# Reshaping a minibinder for a PadR-like regulator

The target was a predicted transcriptional regulator of the PadR-like family, from Methanobrevibacter.

Target sequence: MAMFRRKKNVDQLSKKIMRHCSNGLTHIIILWIISKEKIHGYGIMKKLDEFFSSCNPTEYNKTNSSKIYPILRKLEKTGIIKGEWGVSNNKSVKYYSLTEEGEILLKSFKSEFAHLINSPLWLSFIEDMSDNEMHKVENDEKCN

Starting minibinder: DIEYYQERAQEAFERVLRLLARGADIDELDRAVDDFGRALREFMDAISNSDNASVSDFRSLFGFYFQLFQIYLFLESQQ

Predicted structure:
């Protein structure tokens, strides 16, 4: 009973942390999508749906306009992205691209991510998700 | 006002780290994670409402989300 409760409670906390992460991760993924092509908001929603459904098919929440357009507006207001009006299917739509500031921001996060995913601890962790090699956790916590 | 919310986010992050390091009760840790998540949303809103926001402010904000993700990976590794 107590053992199952502790493991279950840690799993619940991990899922909560991931839910809190999703807002920040969504912003970064949006910047990445925009960096690859000039794209309108509906196109961004489609690519986010594709991205998140492939990464977390059991916990995936469908992307919707109430979530994405406030993010785009904030990024545009702060000068991270810029919008230009165009036409798609006889409708006026806004196409997005990165500003110089947006390119710098994305580059900095690519560098941070590269350091994480190429680190010995990360590579060992990913490899160990199929062969558990956990040890010295207390002494190495800040190295993760 | 950005600096205020950045400091609150830093304090909330450090509290989560201290609770993890001392092996604190899961209910206390859960509340600290909620506080951190709320502080990050407020920091994001402060950046969005500011005329003076910079790339550095967004770097700090998303740096905290990156650290939260590292905490997630650590917890997953504990079984």
């Amino acid at each position: 009973m107590a053992m199952f409760r502790r493991k279950k409670n840690v799993d619940q906390l991990s899922k909560k942390i991931m839910r809190h992460c999703s807002n920040g991760l969504t912003h970064i993924i949006i910047l990445w999508i925009i960096s690859k092509e000039k794209i309108h908001g509906y196109g961004i929603m489609k690519k986010l749906d594709e991205f998140f459904s492939s990464c977390n098919p059991t916990e995936y929440n469908k992307t919707n306009s109430s979530k994405i357009y406030p993010i785009l507006r904030k990024l545009e207001k702060t000068g991270i992205i810029k919008g230009e009006w165009g036409v798609s299917n006889n409708k006026s739509v806004k196409y997005y691209s990165l500003t110089e500031e947006g390119e710098i921001l994305l580059k900095s996060f690519k560098s941070e991510f590269a350091h994480l995913i190429n680190s010995p601890l990360w590579l060992s962790f990913i490899e160990d998700m199929s062969d558990n090699e956990m040890h010295k956790v207390e002494n190495d916590e800040k190295c993760n | 006002d950005i600096e205020y919310y950045q400091e609150r986010a830093q304090e909330a992050f450090e509290r989560v780290l201290r609770l993890l390091a001392r092996g604190a009760d899961i209910d206390e840790l859960d509340r600290a994670v909620d506080d951190f998540g709320r502080a990050l949303r407020e920091f994001m809103d402060a950046i969005s409402n500011s005329d003076n926001a910079s790339v550095s402010d967004f770097r700090s904000l998303f740096g905290f989300y990156f650290q939260l993700f590292q905490i997630y990976l650590f917890l997953e590794s504990q079984q």

Every structure and outcome here came from computational prediction, and none was measured.

## Along the binder's third helix

The first trial changed binder Tyr72 to Leu and Glu76 to Thr. The tyrosine lay against target Ser14, Ile17 and Met18, while the glutamate hydrogen-bonded to Ser14 near the like-charged Asp11. The variant was predicted to match the starting design, which remained the template, meaning the best design so far. Leucine kept the tyrosine's partners and both new residues reached target Phe125, suggesting that position 72 could manage without a ring.

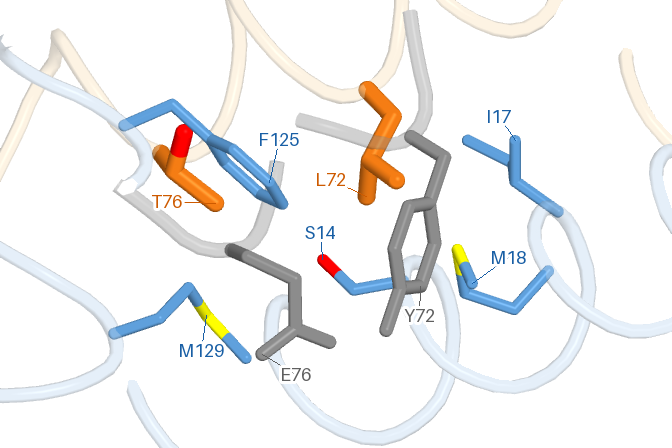
Tyr72 to Leu and Glu76 to Thr near target Ser14, Ile17, Met18 and Phe125, with old side chains gray, new ones orange and target residues blue. Only one of the repeated predictions is pictured each time, with dashes for its possible hydrogen bonds; only those that persist from model to model count as bonds in the text.

Next came Phe58 to Glu and Phe62 to Lys. Phe58 touched target Leu75, Thr78 and Ile80, and Phe62 touched target Gly24, His27, Ile28 and Phe109. The pair appeared detrimental to predicted binding. No reliable pose emerged, perhaps because these largely oily surfaces could not compensate for stripping water from charged groups.

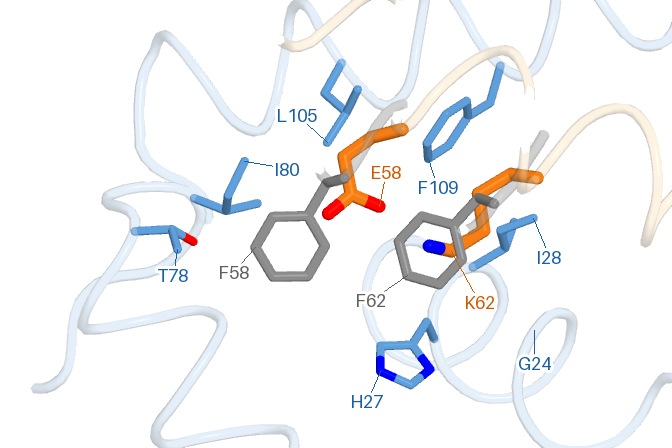
Phe58 to Glu and Phe62 to Lys near target His27, Ile28 and Ile80.

Trial 3 changed binder Leu75, which rested on target Leu13, to Val. Binding was expected to rise, and this became the template. Valine kept Leu13 and added target Ser14 and Ile17, so its compact, branched shape may have seated better against that helix.

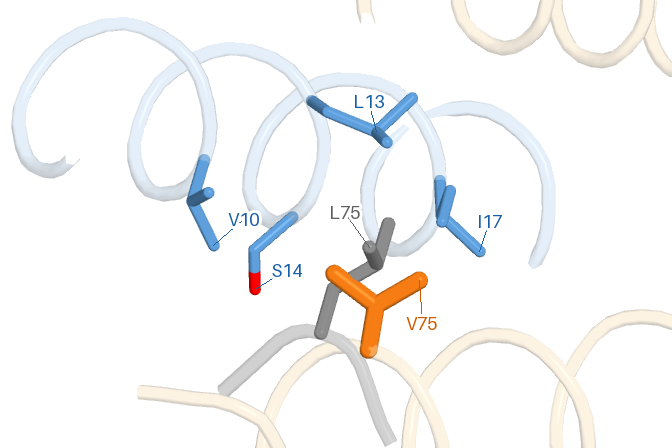
Binder Leu75 to Val beside target Leu13, Ser14 and Ile17.

## The second helix

Trial 4 changed Arg41, hydrogen-bonded to target His20, to Glu. This made essentially no difference to predicted complex formation, and the template stayed. Glutamate bonded to target Asn23 instead, apparently an even trade.

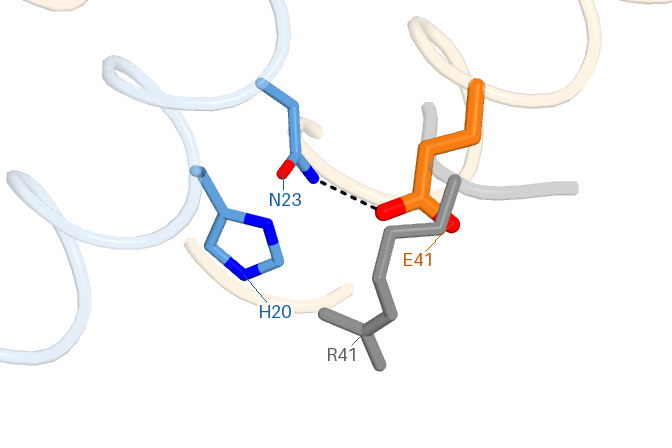
Arg41 to Glu near target His20 and Asn23.

Trial 5 changed Val33, nestled against target Leu13 and Ile17, to Trp. Against the template, it lost heavily on predicted affinity. The binder could not be placed with confidence, probably because tryptophan's double ring overfilled a space suited to valine.

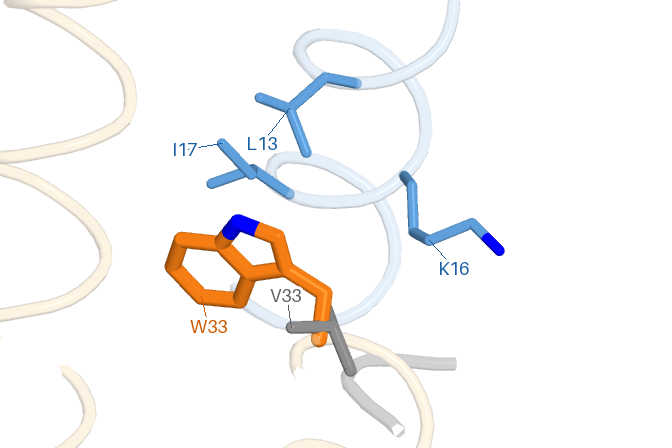
Val33 to Trp beside target Leu13, Lys16 and Ile17.

## The middle of the interface

Trial 6 combined Asp51 to Ser, Phe66 to Val and Leu68 to Tyr. Asp51 formed a salt bridge with target Lys77, Phe66 touched target Phe109, Glu112, Phe113 and Leu116, and Leu68 met target Ile17, His20 and Cys21. The set was predicted to underperform the template by far. With no dependable pose, a lost bridge, a cavity at 66 and crowding at 68 all remained possible causes.

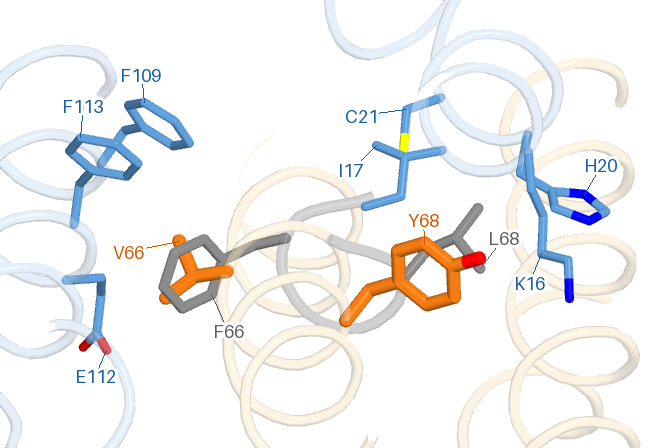
Phe66 to Val and Leu68 to Tyr near target Ile17, His20, Phe109 and Phe113.

Trial 7 changed Phe62, now against target His27, Ile28, Leu31 and Leu105, to Tyr, and Phe66, on the patch around target Phe113, to Leu. The pair appeared beneficial to modelled binding and was carried forward. Tyr62 kept its packing, added target Phe109 and hydrogen-bonded to His27, while Leu66 let go of target Leu116. A ring that both packs and bonds plausibly helped, though neither change was tested alone.

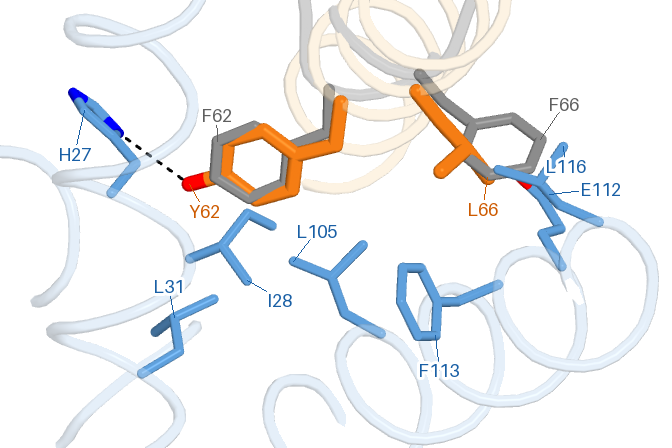
Phe62 to Tyr and Phe66 to Leu near target His27, Leu105 and Phe113.

Trial 8 paired Arg41 to Lys with Leu68 to Glu. The arginine now only grazed target His20 and Asn23, and the leucine sat on target Ile17, His20 and Cys21. Binding was expected to fall sharply. Lys41 found no steady partner and Glu68 lost Ile17. Since position 41 had tolerated even charge reversal, the charge at hydrophobic position 68 was the likelier cause.

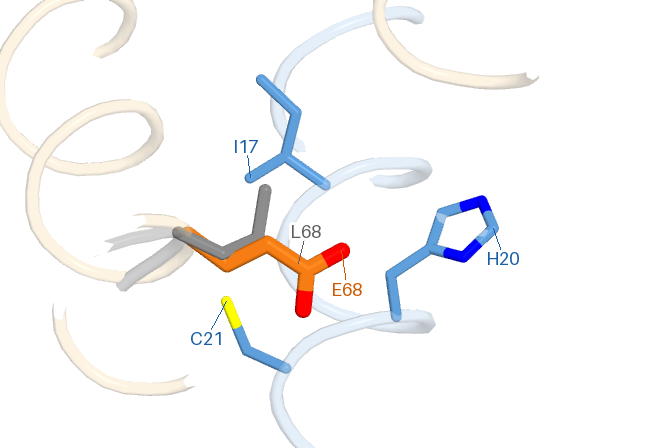
Leu68 to Glu beside target Ile17, His20 and Cys21.

## The loops and their neighbours

Trial 9 changed Ser54, a loop residue brushing target Thr78, to Thr. Predicted complex formation was about the same, so serine stayed. Threonine made equally light contact, its extra methyl apparently finding little to touch.

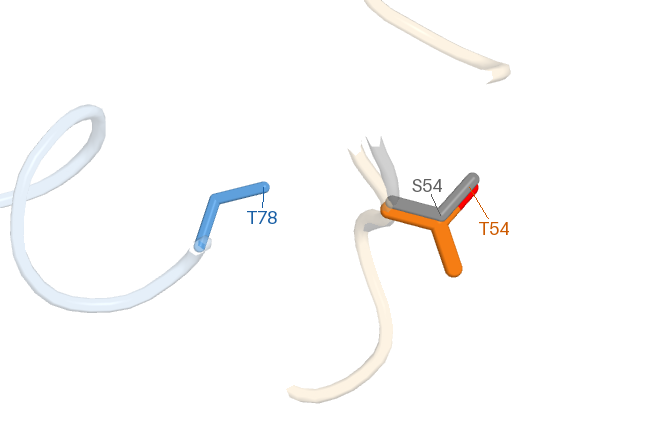
Ser54 to Thr near target Thr78.

Trial 10 changed Arg41 to Asn, Asp51 to Tyr and Tyr62 to Phe. These had respectively grazed target His20 and Asn23, bridged to Lys77 and bonded to His27. The variant lost to the template on predicted affinity. Asn41 hydrogen-bonded to target Asn23, but Tyr51 only skimmed Lys77, and Phe62 kept its packing without the His27 bond. Either missing polar link could have contributed.

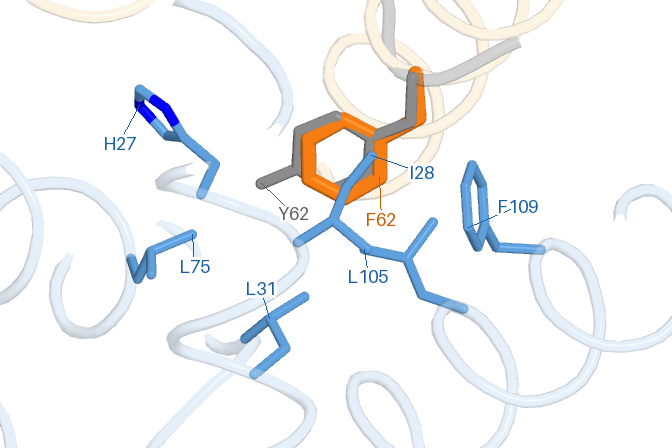
Tyr62 to Phe among target His27, Ile28, Leu31 and Phe109.

Trial 11 changed Ile47, which had a backbone hydrogen bond with target Lys74, to Asp, and Gln79, resting on target Val10, to Asp. The pair was predicted to underperform the template badly. Asp47 kept the bond and added a salt bridge to Lys74, but Asp79 had no lasting contact and the binder shifted. The new bridge apparently could not offset the disruption.

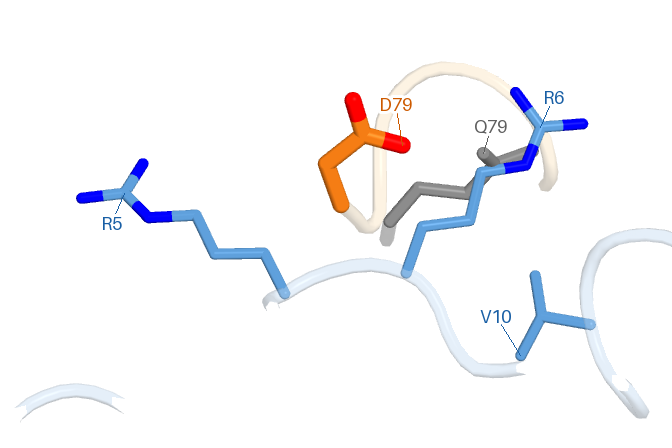
Gln79 to Asp near target Arg5, Arg6 and Val10.

## Across the helical face

Trial 12 changed Ile26 to Thr and Tyr72 to Arg. The isoleucine touched target Arg6, Asn9, Val10 and Leu13, and the tyrosine covered target Ser14, Ile17 and Met18. This appeared strongly detrimental to predicted binding. Thr26 retained only Val10 and Leu13, while Arg72 bonded to Ser14 and lay against Ile17 and Met18. Reduced packing at 26, or charge beside oily residues at 72, may have been responsible.

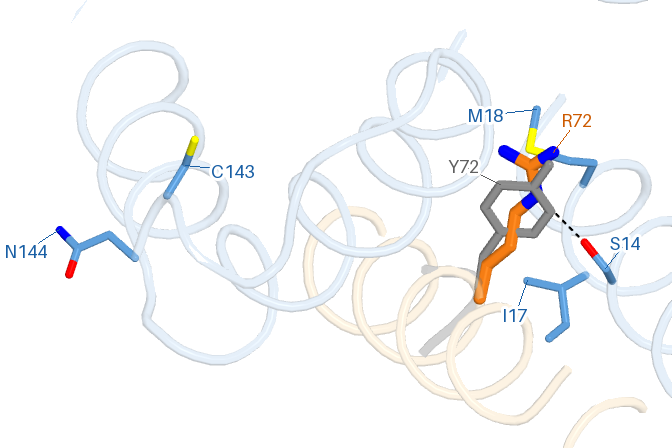
Tyr72 to Arg beside target Ser14, Ile17 and Met18.

Trial 13 changed Tyr62, bonded to target His27 and packed around Ile28, to Leu, and Tyr65, against target Cys21 and Gly24, to Phe. Binding was expected to drop steeply. In a shifted pose, Leu62 touched only target Ile28 and Leu105, and Phe65 traded Cys21 for target Asn23. Losing a ring and both hydroxyls probably loosened the fit.

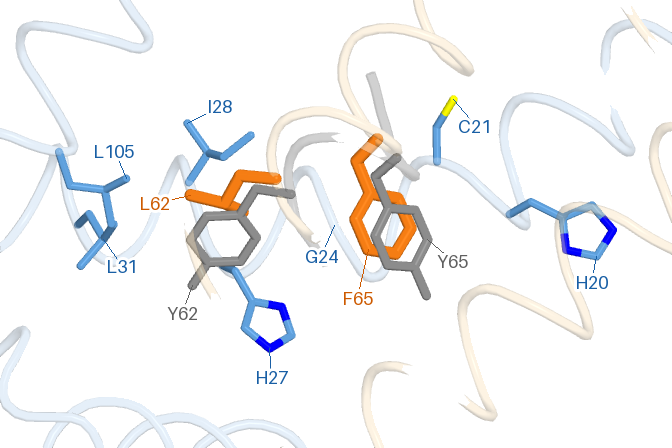
Tyr62 to Leu and Tyr65 to Phe near target Cys21, Gly24, His27 and Ile28.

Trial 14 changed Val55, touching target Leu105, to Asn, and Phe74, without a steady partner, to Tyr. The predicted consequence for complex formation was a loss. Asn55 kept Leu105 and bonded to the backbone of target Glu101, while Tyr74 brushed target Leu121. Backbone hydrogen bonds from binder Ile47 and Ser50 to target Lys74 disappeared, possibly outweighing the gains.

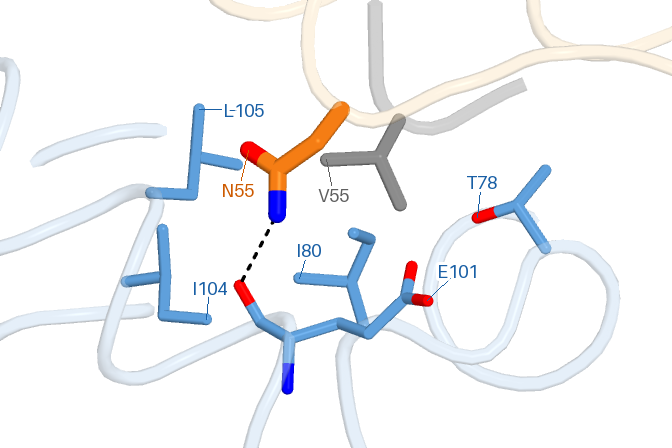
Val55 to Asn near target Glu101 and Leu105.

Trial 15 combined Ile47 to Arg, Tyr62 to Trp and Leu66 to Trp, replacing residues whose target partners included Lys74, His27 and Phe113, respectively. The variant lost by a wide margin on predicted affinity. No trustworthy pose emerged, but tryptophans one helical turn apart may have been too bulky.

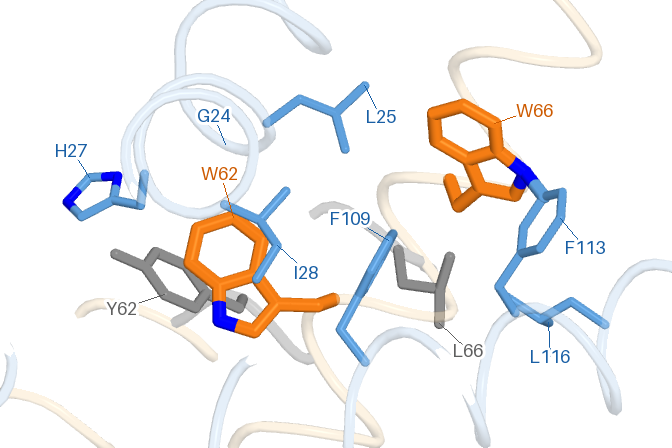
Tyr62 to Trp and Leu66 to Trp near target His27, Phe109 and Phe113.

Trial 16 changed Asp51, the salt-bridge partner of target Lys77, to Thr, and Leu68, on target Ile17, His20 and Cys21, to Ile. The pair was predicted to fall far short of the template. Thr51 had no stable contact and Ile68 lost His20. The bridge, leucine's exact shape or both seemed to matter.

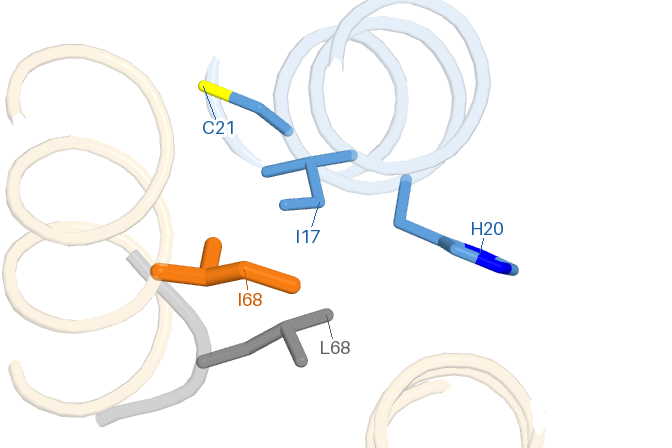
Leu68 to Ile beside target Ile17, His20 and Cys21.

## Around target Gly24 and His27

Trial 17 changed Tyr65, lying over target Cys21 and Gly24, to Gln. This appeared highly detrimental to computed binding. Glutamine touched only Gly24, and binder Tyr62 lost its bond to target His27. Glycine leaves a hollow on a helix surface, which a broad ring probably filled better.

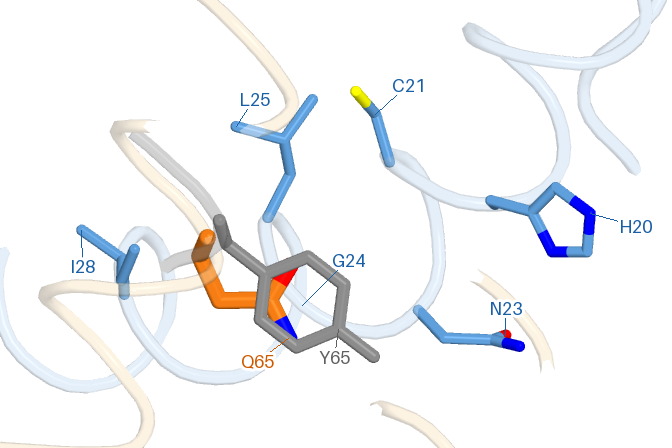
Tyr65 to Gln near target Cys21 and Gly24.

Trial 18 changed Ser48, in glancing contact with target Lys74, to Tyr. Binding was expected to rise, and the change joined the template. Tyrosine settled against target His27, Ile71 and Lys74 and hydrogen-bonded to His27, apparently spanning a gap too wide for serine.

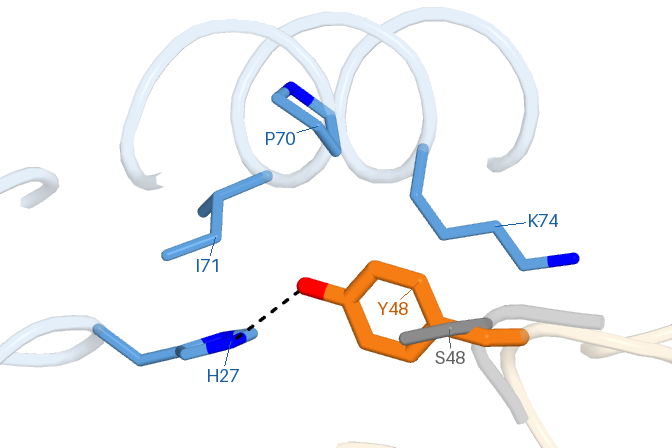
Ser48 to Tyr among target His27, Ile71 and Lys74.

## Around target Leu116

Trial 19 combined Phe36 to Tyr, Gln70 to Met and Glu76 to Lys. Phe36 had no steady partner, Gln70 touched target Leu116, and Glu76 bonded to target Ser14. The predicted result was a gain in complex formation, and all three were kept. Met70 spread across target Leu116, Ile117 and Trp122, while Tyr36 and Lys76 made no lasting contact. Methionine's flexible, oily chain offered the likeliest explanation, though its effect was not isolated.

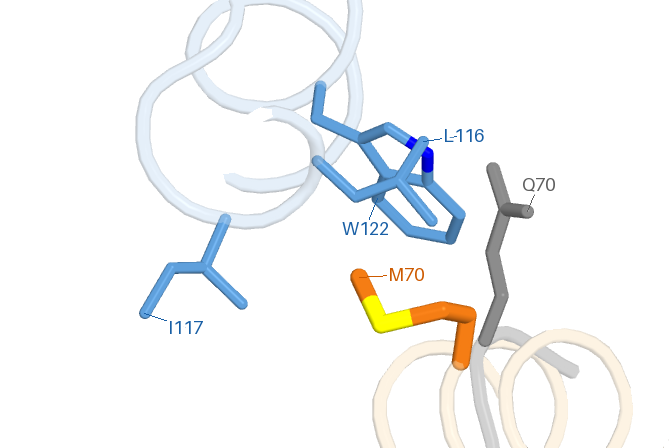
Gln70 to Met beside target Leu116, Ile117 and Trp122.

## What this target wants

Trial 19 gave the best design, predicted to bind far better than the start, with a confidently modelled interface. It carried Phe36 to Tyr, Ser48 to Tyr, Phe62 to Tyr, Phe66 to Leu, Gln70 to Met, Leu75 to Val and Glu76 to Lys.

Final minibinder: DIEYYQERAQEAFERVLRLLARGADIDELDRAVDDYGRALREFMDAIYNSDNASVSDFRSLYGFYLQLFMIYLFVKSQQ

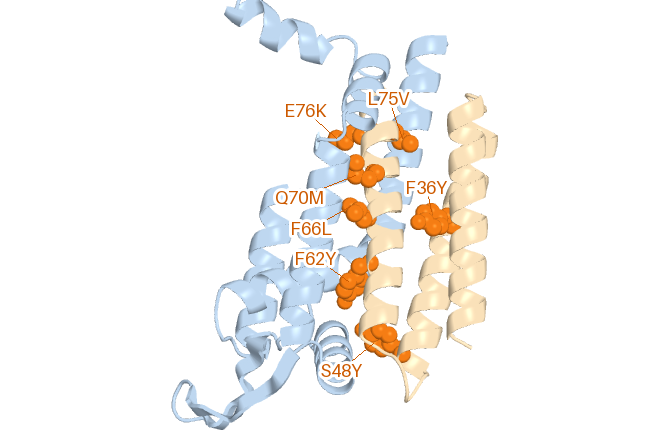
The final complex, with the target pale blue, the binder pale orange and side chains that differ from the start as orange spheres.

The predictions favored a closely fitted hydrophobic face. Single changes gave the clearest evidence: tyrosine at binder position 48 reaching target His27, a ring at 65 over target Gly24, and compact valines at 33 and 75 near target Ile17. Combined changes supported binder Phe58, a Tyr62 that also bonded to His27, leucines at 66 and 68, Met70, and uncharged, hydrophobic packing at 26 and 72. In the loop, the favored designs kept Asp51 paired with target Lys77.

The predictions disfavored tryptophan at 33, and combinations that put it at 62 and 66 or placed charge at 58, 62, 68 or 72. An added hydrogen bond or salt bridge was no guarantee of better predicted binding: new polar contacts fared best when the surrounding packing was kept or extended.